Target, a DUF3052 family protein from Streptomyces: MGYAETMRLRAGQAVREIGADDDTDDEIRDDVRRVTGRELLDDTSEEVADAVLWWWREGDGDLVSELTDEAGPLVEGGSIWVLTPRQGKPGHIPVLEMAELADDAGLRVRVATPLGSWTGHDLYRP

Starting minibinder: SEEERERVERELREFLELAKNSDDPKLRRAYKVYKQLEEDADEDEEIRQTAKEYLLEELRELFAQ

Co-folded model of the target and the binder:
């Protein structure tokens, strides 16, 4: 199963990317673009996203505050995919801690699964 | 494998029975996360199995402390 299928992304969906840096996995980004048929939205886009692809490392900032801001424009049923480094890598966040952070932001974690050298967490508004 | 899947499920249930009634909020949260995985089951059984394996590993670390 490809990365975008694992994240339940479909053709035509608008996906906003946040937190891309040197450690970002280009194979994941490429698969998302391939499956959706669209370029990823960046911070300059005014388009409403169907999903968010968020590259997050422990220490990047205040995840609860940023999730709260990003969840506001997300449609009901939309997904915020927070990708953290895999267990054993610097910046990894355990899934139980991610669930706590999501709860604090009014969200829930639906899925926690490996995506290459990253761990994907599907956060949604209950 | 079927044998590995059954082992993971058995071990999860053992840890989660302890977690369900624990006074420790982290353990009670682990139970809540497991129930969400069951209730939010999507069509892809491989994704659900991978998530259960990940949760089991975190529970093992918690109980080892």
């Amino acid at each position: 199963m490809g990365y975008a299928e694992t994240m339940r992304l479909r053709a035509g969906q608008a996906v906003r990317e946040i937190g891309a840096d040197d450690d970002t996995d280009d194979e994941i980004r490429d698969d998302v673009r391939r499956v959706t048929g669209r370029e990823l939205l960046d911070d300059t886009s005014e388009e409403v996203a169907d999903a968010v692809l968020w590259w997050w490392r422990e220490g990047d900032g205040d995840l609860v505050s940023e999730l709260t801001d990003e969840a506001g424009p997300l449609v009901e049923g939309g997904s915020i995919w927070v990708l953290t480094p895999r267990q054993g890598k610097p910046g990894h966040i355990p899934v139980l801690e991610m669930a706590e952070l999501a709860d604090d932001a009014g969200l829930r974690v639906r899925v926690a699964t490996p995506l290459g050298s990253w761990t994907g967490h599907d956060l949604y508004r209950p | 494998s079927e044998e590995e899947r059954e082992r993971v499920e058995r071990e999860l249930r053992e840890f989660l029975e302890l977690a369900k009634n624990s006074d420790d909020p982290k353990l009670r949260r682990a139970y809540k996360v497991y129930k969400q995985l069951e209730e939010d089951a999507d069509e892809d059984e491989e994704i659900r199995q991978t998530a259960k394996e990940y949760l089991l590993e975190e529970l093992r670390e918690l109980f080892a402390q």

All structures and outcomes described here were computed, and none has been checked by experiment.

The first design carried Glu57→Ser, in the binder's third helix, and ranked level with the starting sequence, which remained the working design. Glutamate and serine alike only grazed the target's Gln87. A salt bridge between binder Arg29 and target Asp103 disappeared without evident cost.

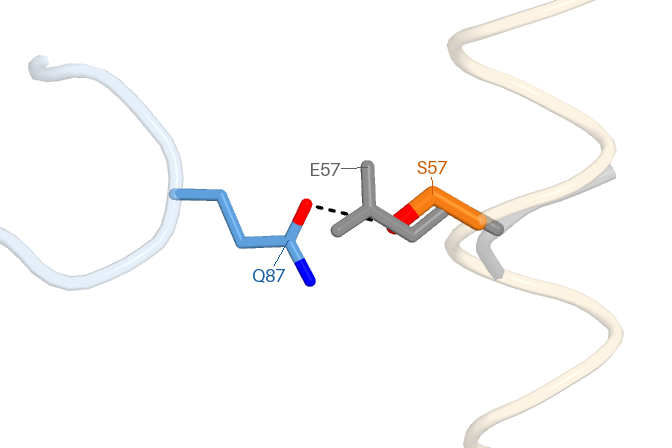
Glu57→Ser beside target Gln87, with the old side chain in gray, the new one in orange and target residues in blue. Each close-up shows one of several predicted models, with close polar atoms joined by dashes; the text counts only contacts that most of the models share.

Gln36→Arg in the second helix and Ala51→Met in the third together ranked better and were carried forward. Gln36 had rested against target Arg108 and hydrogen-bonded to the backbone of Val109, whereas the arginine formed a salt bridge with Asp103. Ala51 had scarcely reached target Ala112, while the longer methionine packed against both that residue and Val111. Binder Leu37 and Leu55 also gained contacts with target Val109 and Val95, respectively. Either charge pairing or added nonpolar packing could have helped, as the edits were not tried separately.

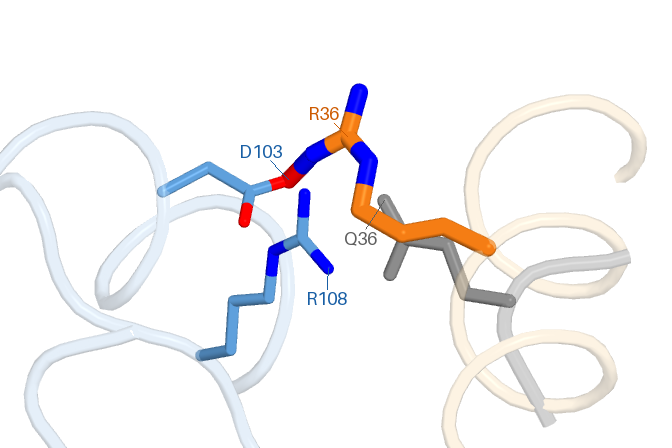
Gln36→Arg with target Asp103 and Arg108, the old binder superposed on the new pose.

Ala30→Val, in the second helix, scored far below the working design. The alanine had lightly touched target Leu96, and with valine no reliable binding pose was predicted. A side chain branched so near the backbone may have been too bulky for this spot, and valine also suits a helix less well than alanine.

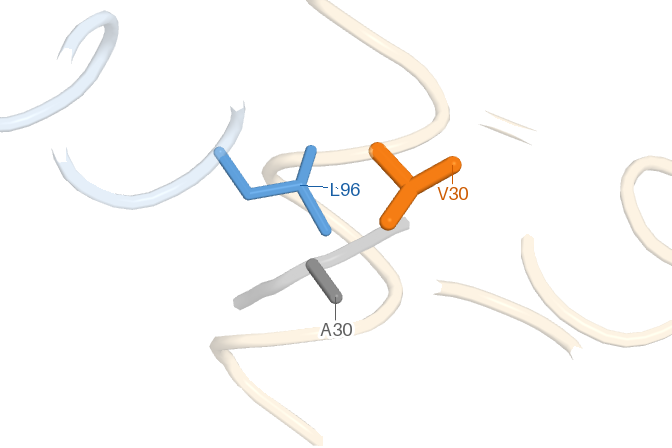
Ala30→Val beside target Leu96.

With Leu37→Glu, also in the second helix, the ranking was essentially unchanged, and leucine was kept. The leucine had lain against target Ala99 and Val109; the glutamate lay against Arg108 and Val109 and hydrogen-bonded to the Val109 backbone. Nearby, binder Arg29 gained a salt bridge to target Asp104, and binder Val33 shifted from Leu96 to Ala99. New polar contacts may have offset the lost nonpolar packing.

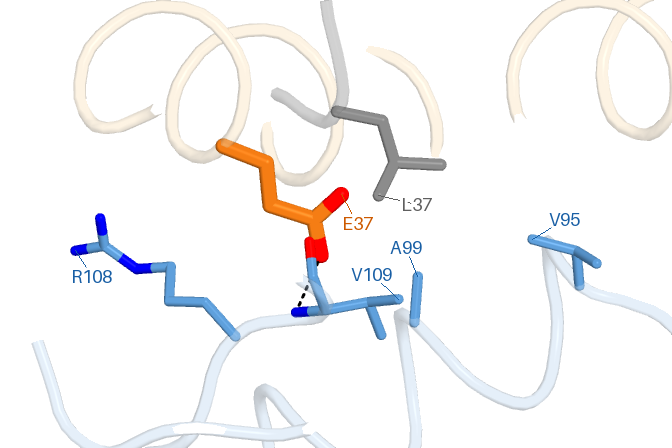
Leu37→Glu among target Val95, Ala99, Arg108 and Val109.

Tyr54→Trp, in the third helix, scored about the same as the working design and was not adopted. The tyrosine had covered target Val95, Ala112, Thr113, Pro114 and Thr119, and tryptophan kept all of these but Val95. This surface accommodated a larger ring without rewarding it.

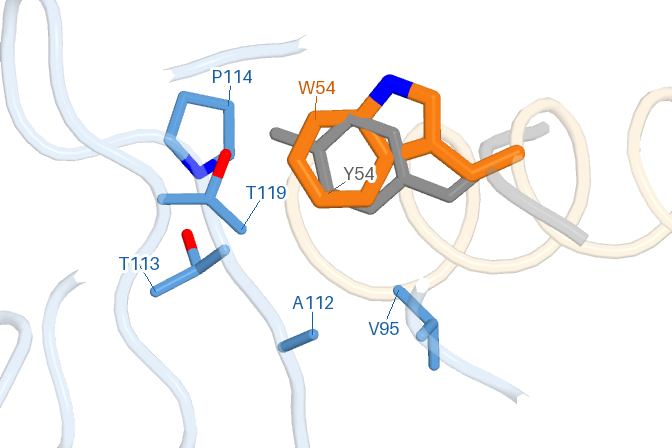
Tyr54→Trp against target Val95, Ala112, Thr113, Pro114 and Thr119.

The design combining Tyr54→Phe and Glu58→Met, both in the third helix, was a much poorer predicted binder. The model could not place it on the target with confidence. Phenylalanine lacked only the tyrosine's hydroxyl, whereas methionine removed a carboxylate that had hydrogen-bonded to the backbone of target Val95 and Leu96. The second change seemed the likelier cause, although this design could not separate the two.

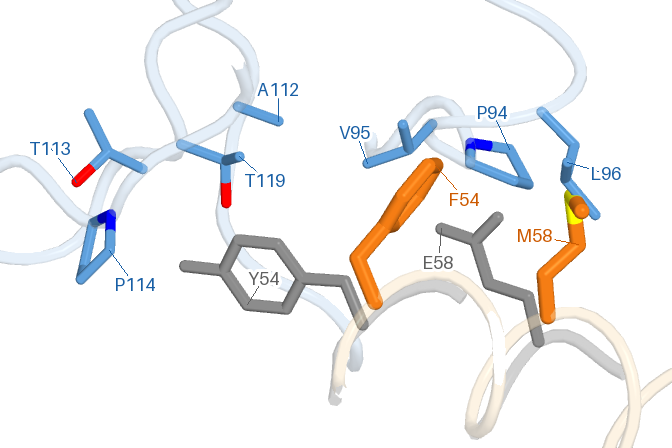
Tyr54→Phe and Glu58→Met, overlaid on the earlier design's pose, with target Pro94, Val95, Leu96, Ala112, Thr113, Pro114 and Thr119.

Glu58→Leu alone ranked far lower than the working design, again without a dependable pose. The glutamate had packed against target Pro94 and Val95 at the start of a helix, where backbone NH groups lack partners within the helix and readily donate hydrogen bonds to a carboxylate. Leucine could offer packing but could not cap the helix in this way, which probably explained the loss.

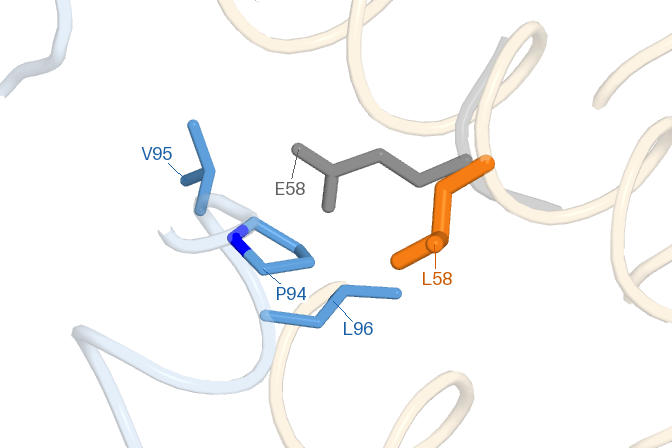
Glu58→Leu, overlaid on the earlier design's pose, with target Pro94, Val95 and Leu96.

Ala30→Asp ranked worse and was discarded. The aspartate pressed more closely on target Leu96 than alanine had, but brought its negative charge near Glu100. A new salt bridge from binder Lys26 to Glu100 did not make up the difference. Like valine, aspartate is larger than alanine and less favorable in a helix, and here charge repulsion probably added to the cost.

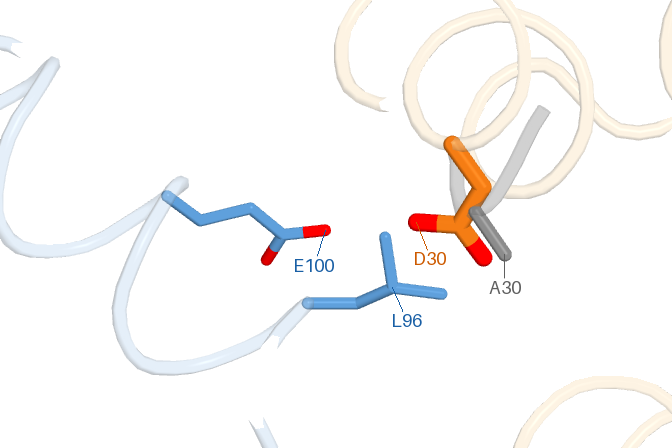
Ala30→Asp near target Leu96 and Glu100.

Lys26→Met, in the second helix, scored far above the working design and replaced it. The lysine had made no consistent contact with the target, whereas methionine packed against Leu96 and Glu100. A flexible, uncharged side chain plausibly covered this part of the target helix better. Contacts shifted elsewhere too: binder Arg29 settled on Ala99 and Ala30 on Leu96, and Asp40 paired with target Arg110. Binder Val33 and Leu37 lost their packing on Leu96 and Val109, respectively, and Arg36 lost its salt bridge to Asp103.

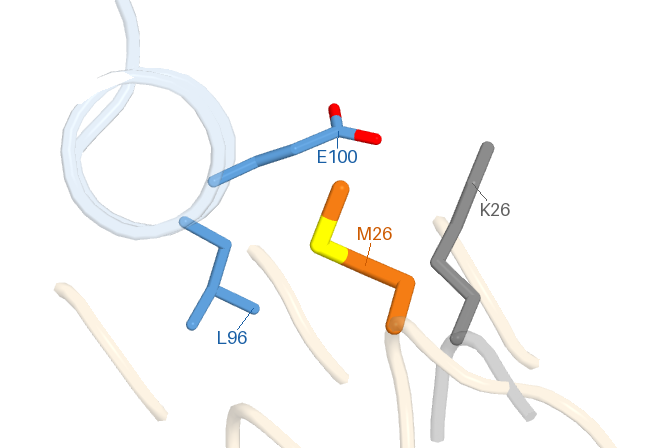
Lys26→Met with target Leu96 and Glu100, the old binder superposed on the new pose.

Glu58→Val gave a far poorer predicted binder than the new working design. No credible pose emerged. Like leucine, valine could not accept hydrogen bonds from the backbone of target Val95 and Leu96, so a smaller nonpolar side chain was no remedy.

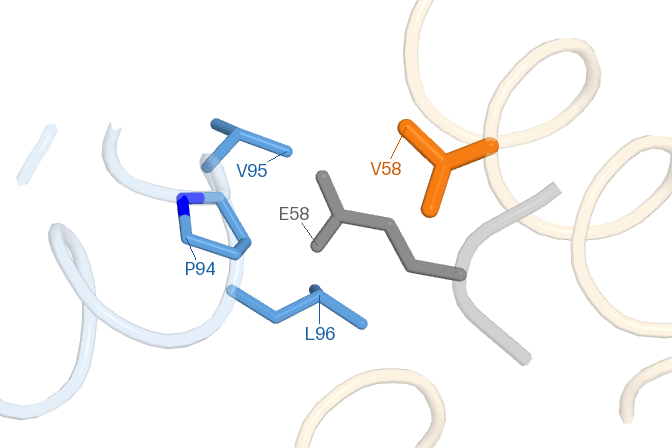
Glu58→Val with target Pro94, Val95 and Leu96.

Arg29→Leu, in the second helix, left the ranking about where it was, and arginine stayed. Leucine preserved the packing against target Ala99 and Glu100 while giving up the salt bridge to Asp103. This suggested that the aliphatic part of the side chain supplied much of what the position contributed.

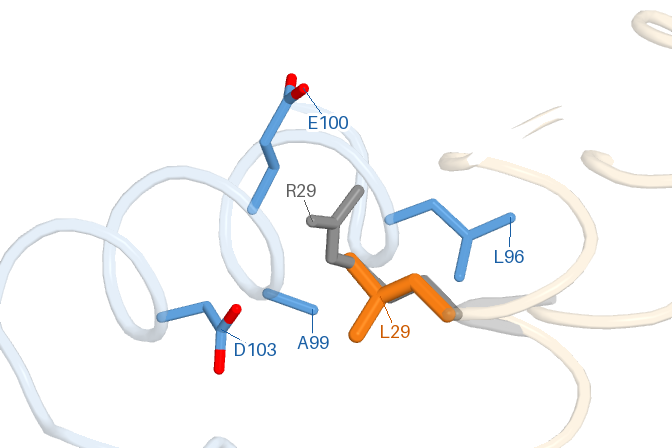
Arg29→Leu beside target Leu96, Ala99, Glu100 and Asp103.

The design with Ile47→Met, in the third helix, scored below the working design. Both residues contacted target Val111 and Thr113, but methionine reached Thr6 in place of Met1. Binder Asp40 and Glu43 lost their salt bridges to target Arg110, and binder Met26 lost contact with Glu100. The longer, unbranched side chain may have altered how the binder sat, with effects well beyond the edited site.

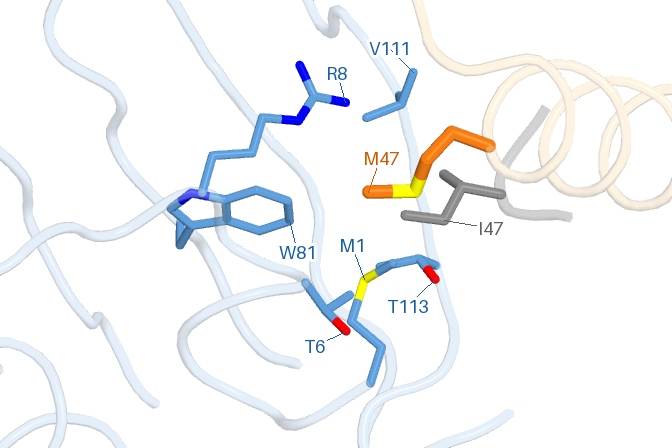
Ile47→Met among target Met1, Thr6, Arg8, Trp81, Val111 and Thr113.

Arg29→His ranked lower than the working design. Histidine packed against target Ala99, Glu100 and Asp103 and hydrogen-bonded to the Ala99 backbone. Binder Arg36 took over the salt bridge to Asp103, and binder Asp44 left target Met1. The contacts did not clearly explain the decline, since leucine had tolerated losing the same salt bridge. A rigid, polar ring may simply have fitted less well than an aliphatic chain.

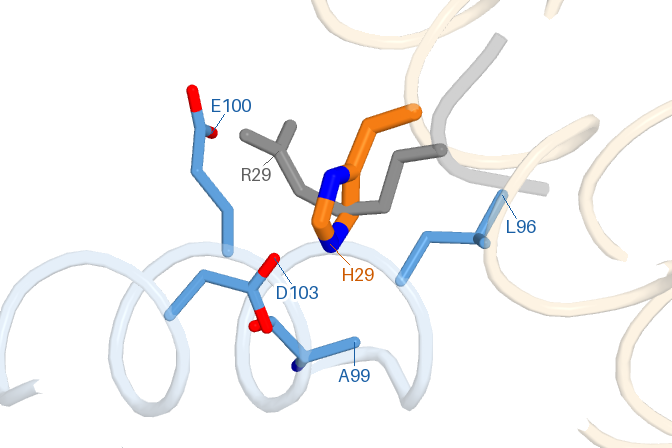
Arg29→His beside target Leu96, Ala99, Glu100 and Asp103.

Glu43→Val, in the loop between the second and third helices, produced a better predicted binder, which became the working design. The glutamate had formed salt bridges with target Arg8 and Arg110 and packed against Val111; valine kept only the Val111 contact. Exposed salt bridges often contribute little because water competes for the charges, and a compact nonpolar group may have been the better neighbor for Val111.

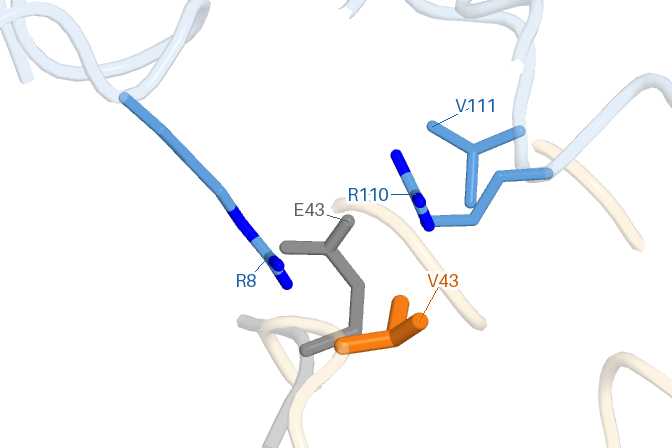
Glu43→Val near target Arg8, Arg110 and Val111.

Asp42→Lys in the same loop, combined with Glu58→Arg, ranked far worse. Position 42 stayed peripheral, brushing target Tyr124 instead of Arg8. Arg58 touched target Leu96 but lost the glutamate's backbone hydrogen bonds and its packing on Pro94 and Val95. A positive hydrogen-bond donor is a poor match for the start of a helix, and the earlier edits at position 58 pointed to this as the main cause, though a contribution from Lys42 could not be excluded.

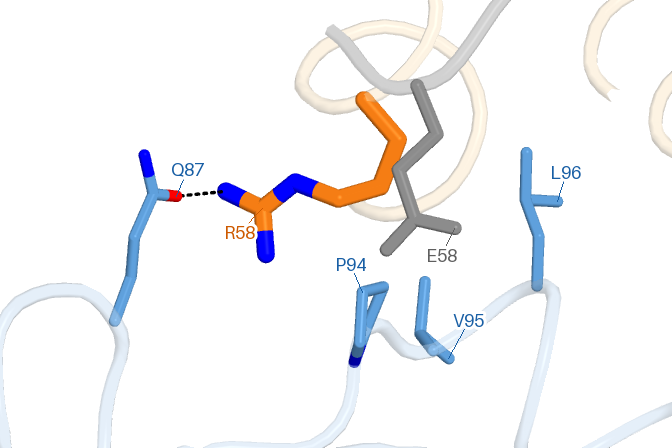
Glu58→Arg with target Gln87, Pro94, Val95 and Leu96.

Tyr54→Ile scored on a par with the working design, so tyrosine was retained. Isoleucine kept the contacts with target Val95 and Ala112 but not Thr119. Binder Val43 gained packing on target Arg110, while binder Ile47 lost Thr113. Taken with the tryptophan result, this suggested that position 54 could use varied hydrophobic side chains and needed neither a ring nor a hydroxyl.

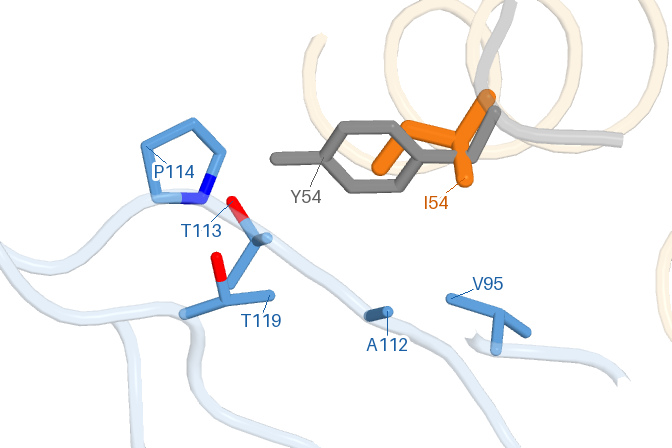
Tyr54→Ile against target Val95, Ala112, Thr113, Pro114 and Thr119.

The best design overall carried Lys26→Met, Gln36→Arg, Glu43→Val and Ala51→Met. It ranked far above the starting sequence, and its interface was predicted with confidence.

Final minibinder: SEEERERVERELREFLELAKNSDDPMLRRAYKVYKRLEEDADVDEEIRQTMKEYLLEELRELFAQ

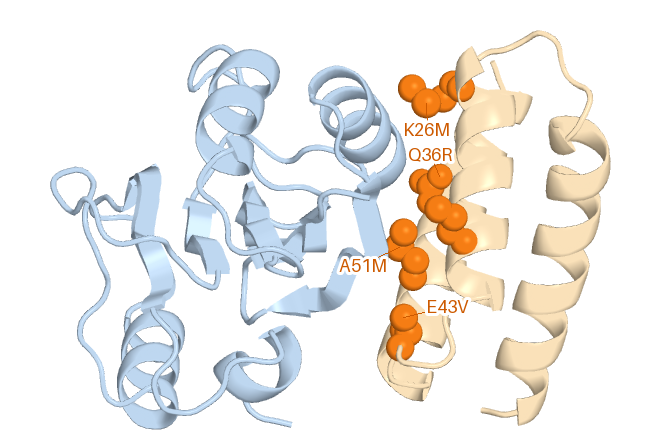
The final complex, with the target in pale blue, the binder in pale orange and the side chains that differ from the start as orange spheres.

The predictions favored a binder that capped one target helix and laid nonpolar side chains along that helix and the neighboring strand. The strictest requirement was binder Glu58, hydrogen-bonded to the backbone of target Val95 and Leu96; every design that replaced it ranked far lower. Along the target helix, the preferred residues were methionine at binder position 26, against Leu96 and Glu100, and a small alanine at 30, against Leu96, which binder Leu55 also contacted. Position 29 did equally well with arginine or leucine over Ala99 and Glu100.

On the strand from target Val111 to Pro114, the predictions favored valine at binder position 43, isoleucine at 47 and a sizeable hydrophobic residue at 54. Met51 packed here too, though its benefit was seen only together with Arg36, which ended up beside the like-charged target Arg108. Binder Asp40 paired with target Arg110, but the salt bridges from positions 29 and 43 appeared dispensable, and positions 37 and 57 each tolerated a change. The choices to avoid, by these predictions, were a nonpolar or positive residue at 58, valine or aspartate at 30, histidine at 29 and methionine at 47.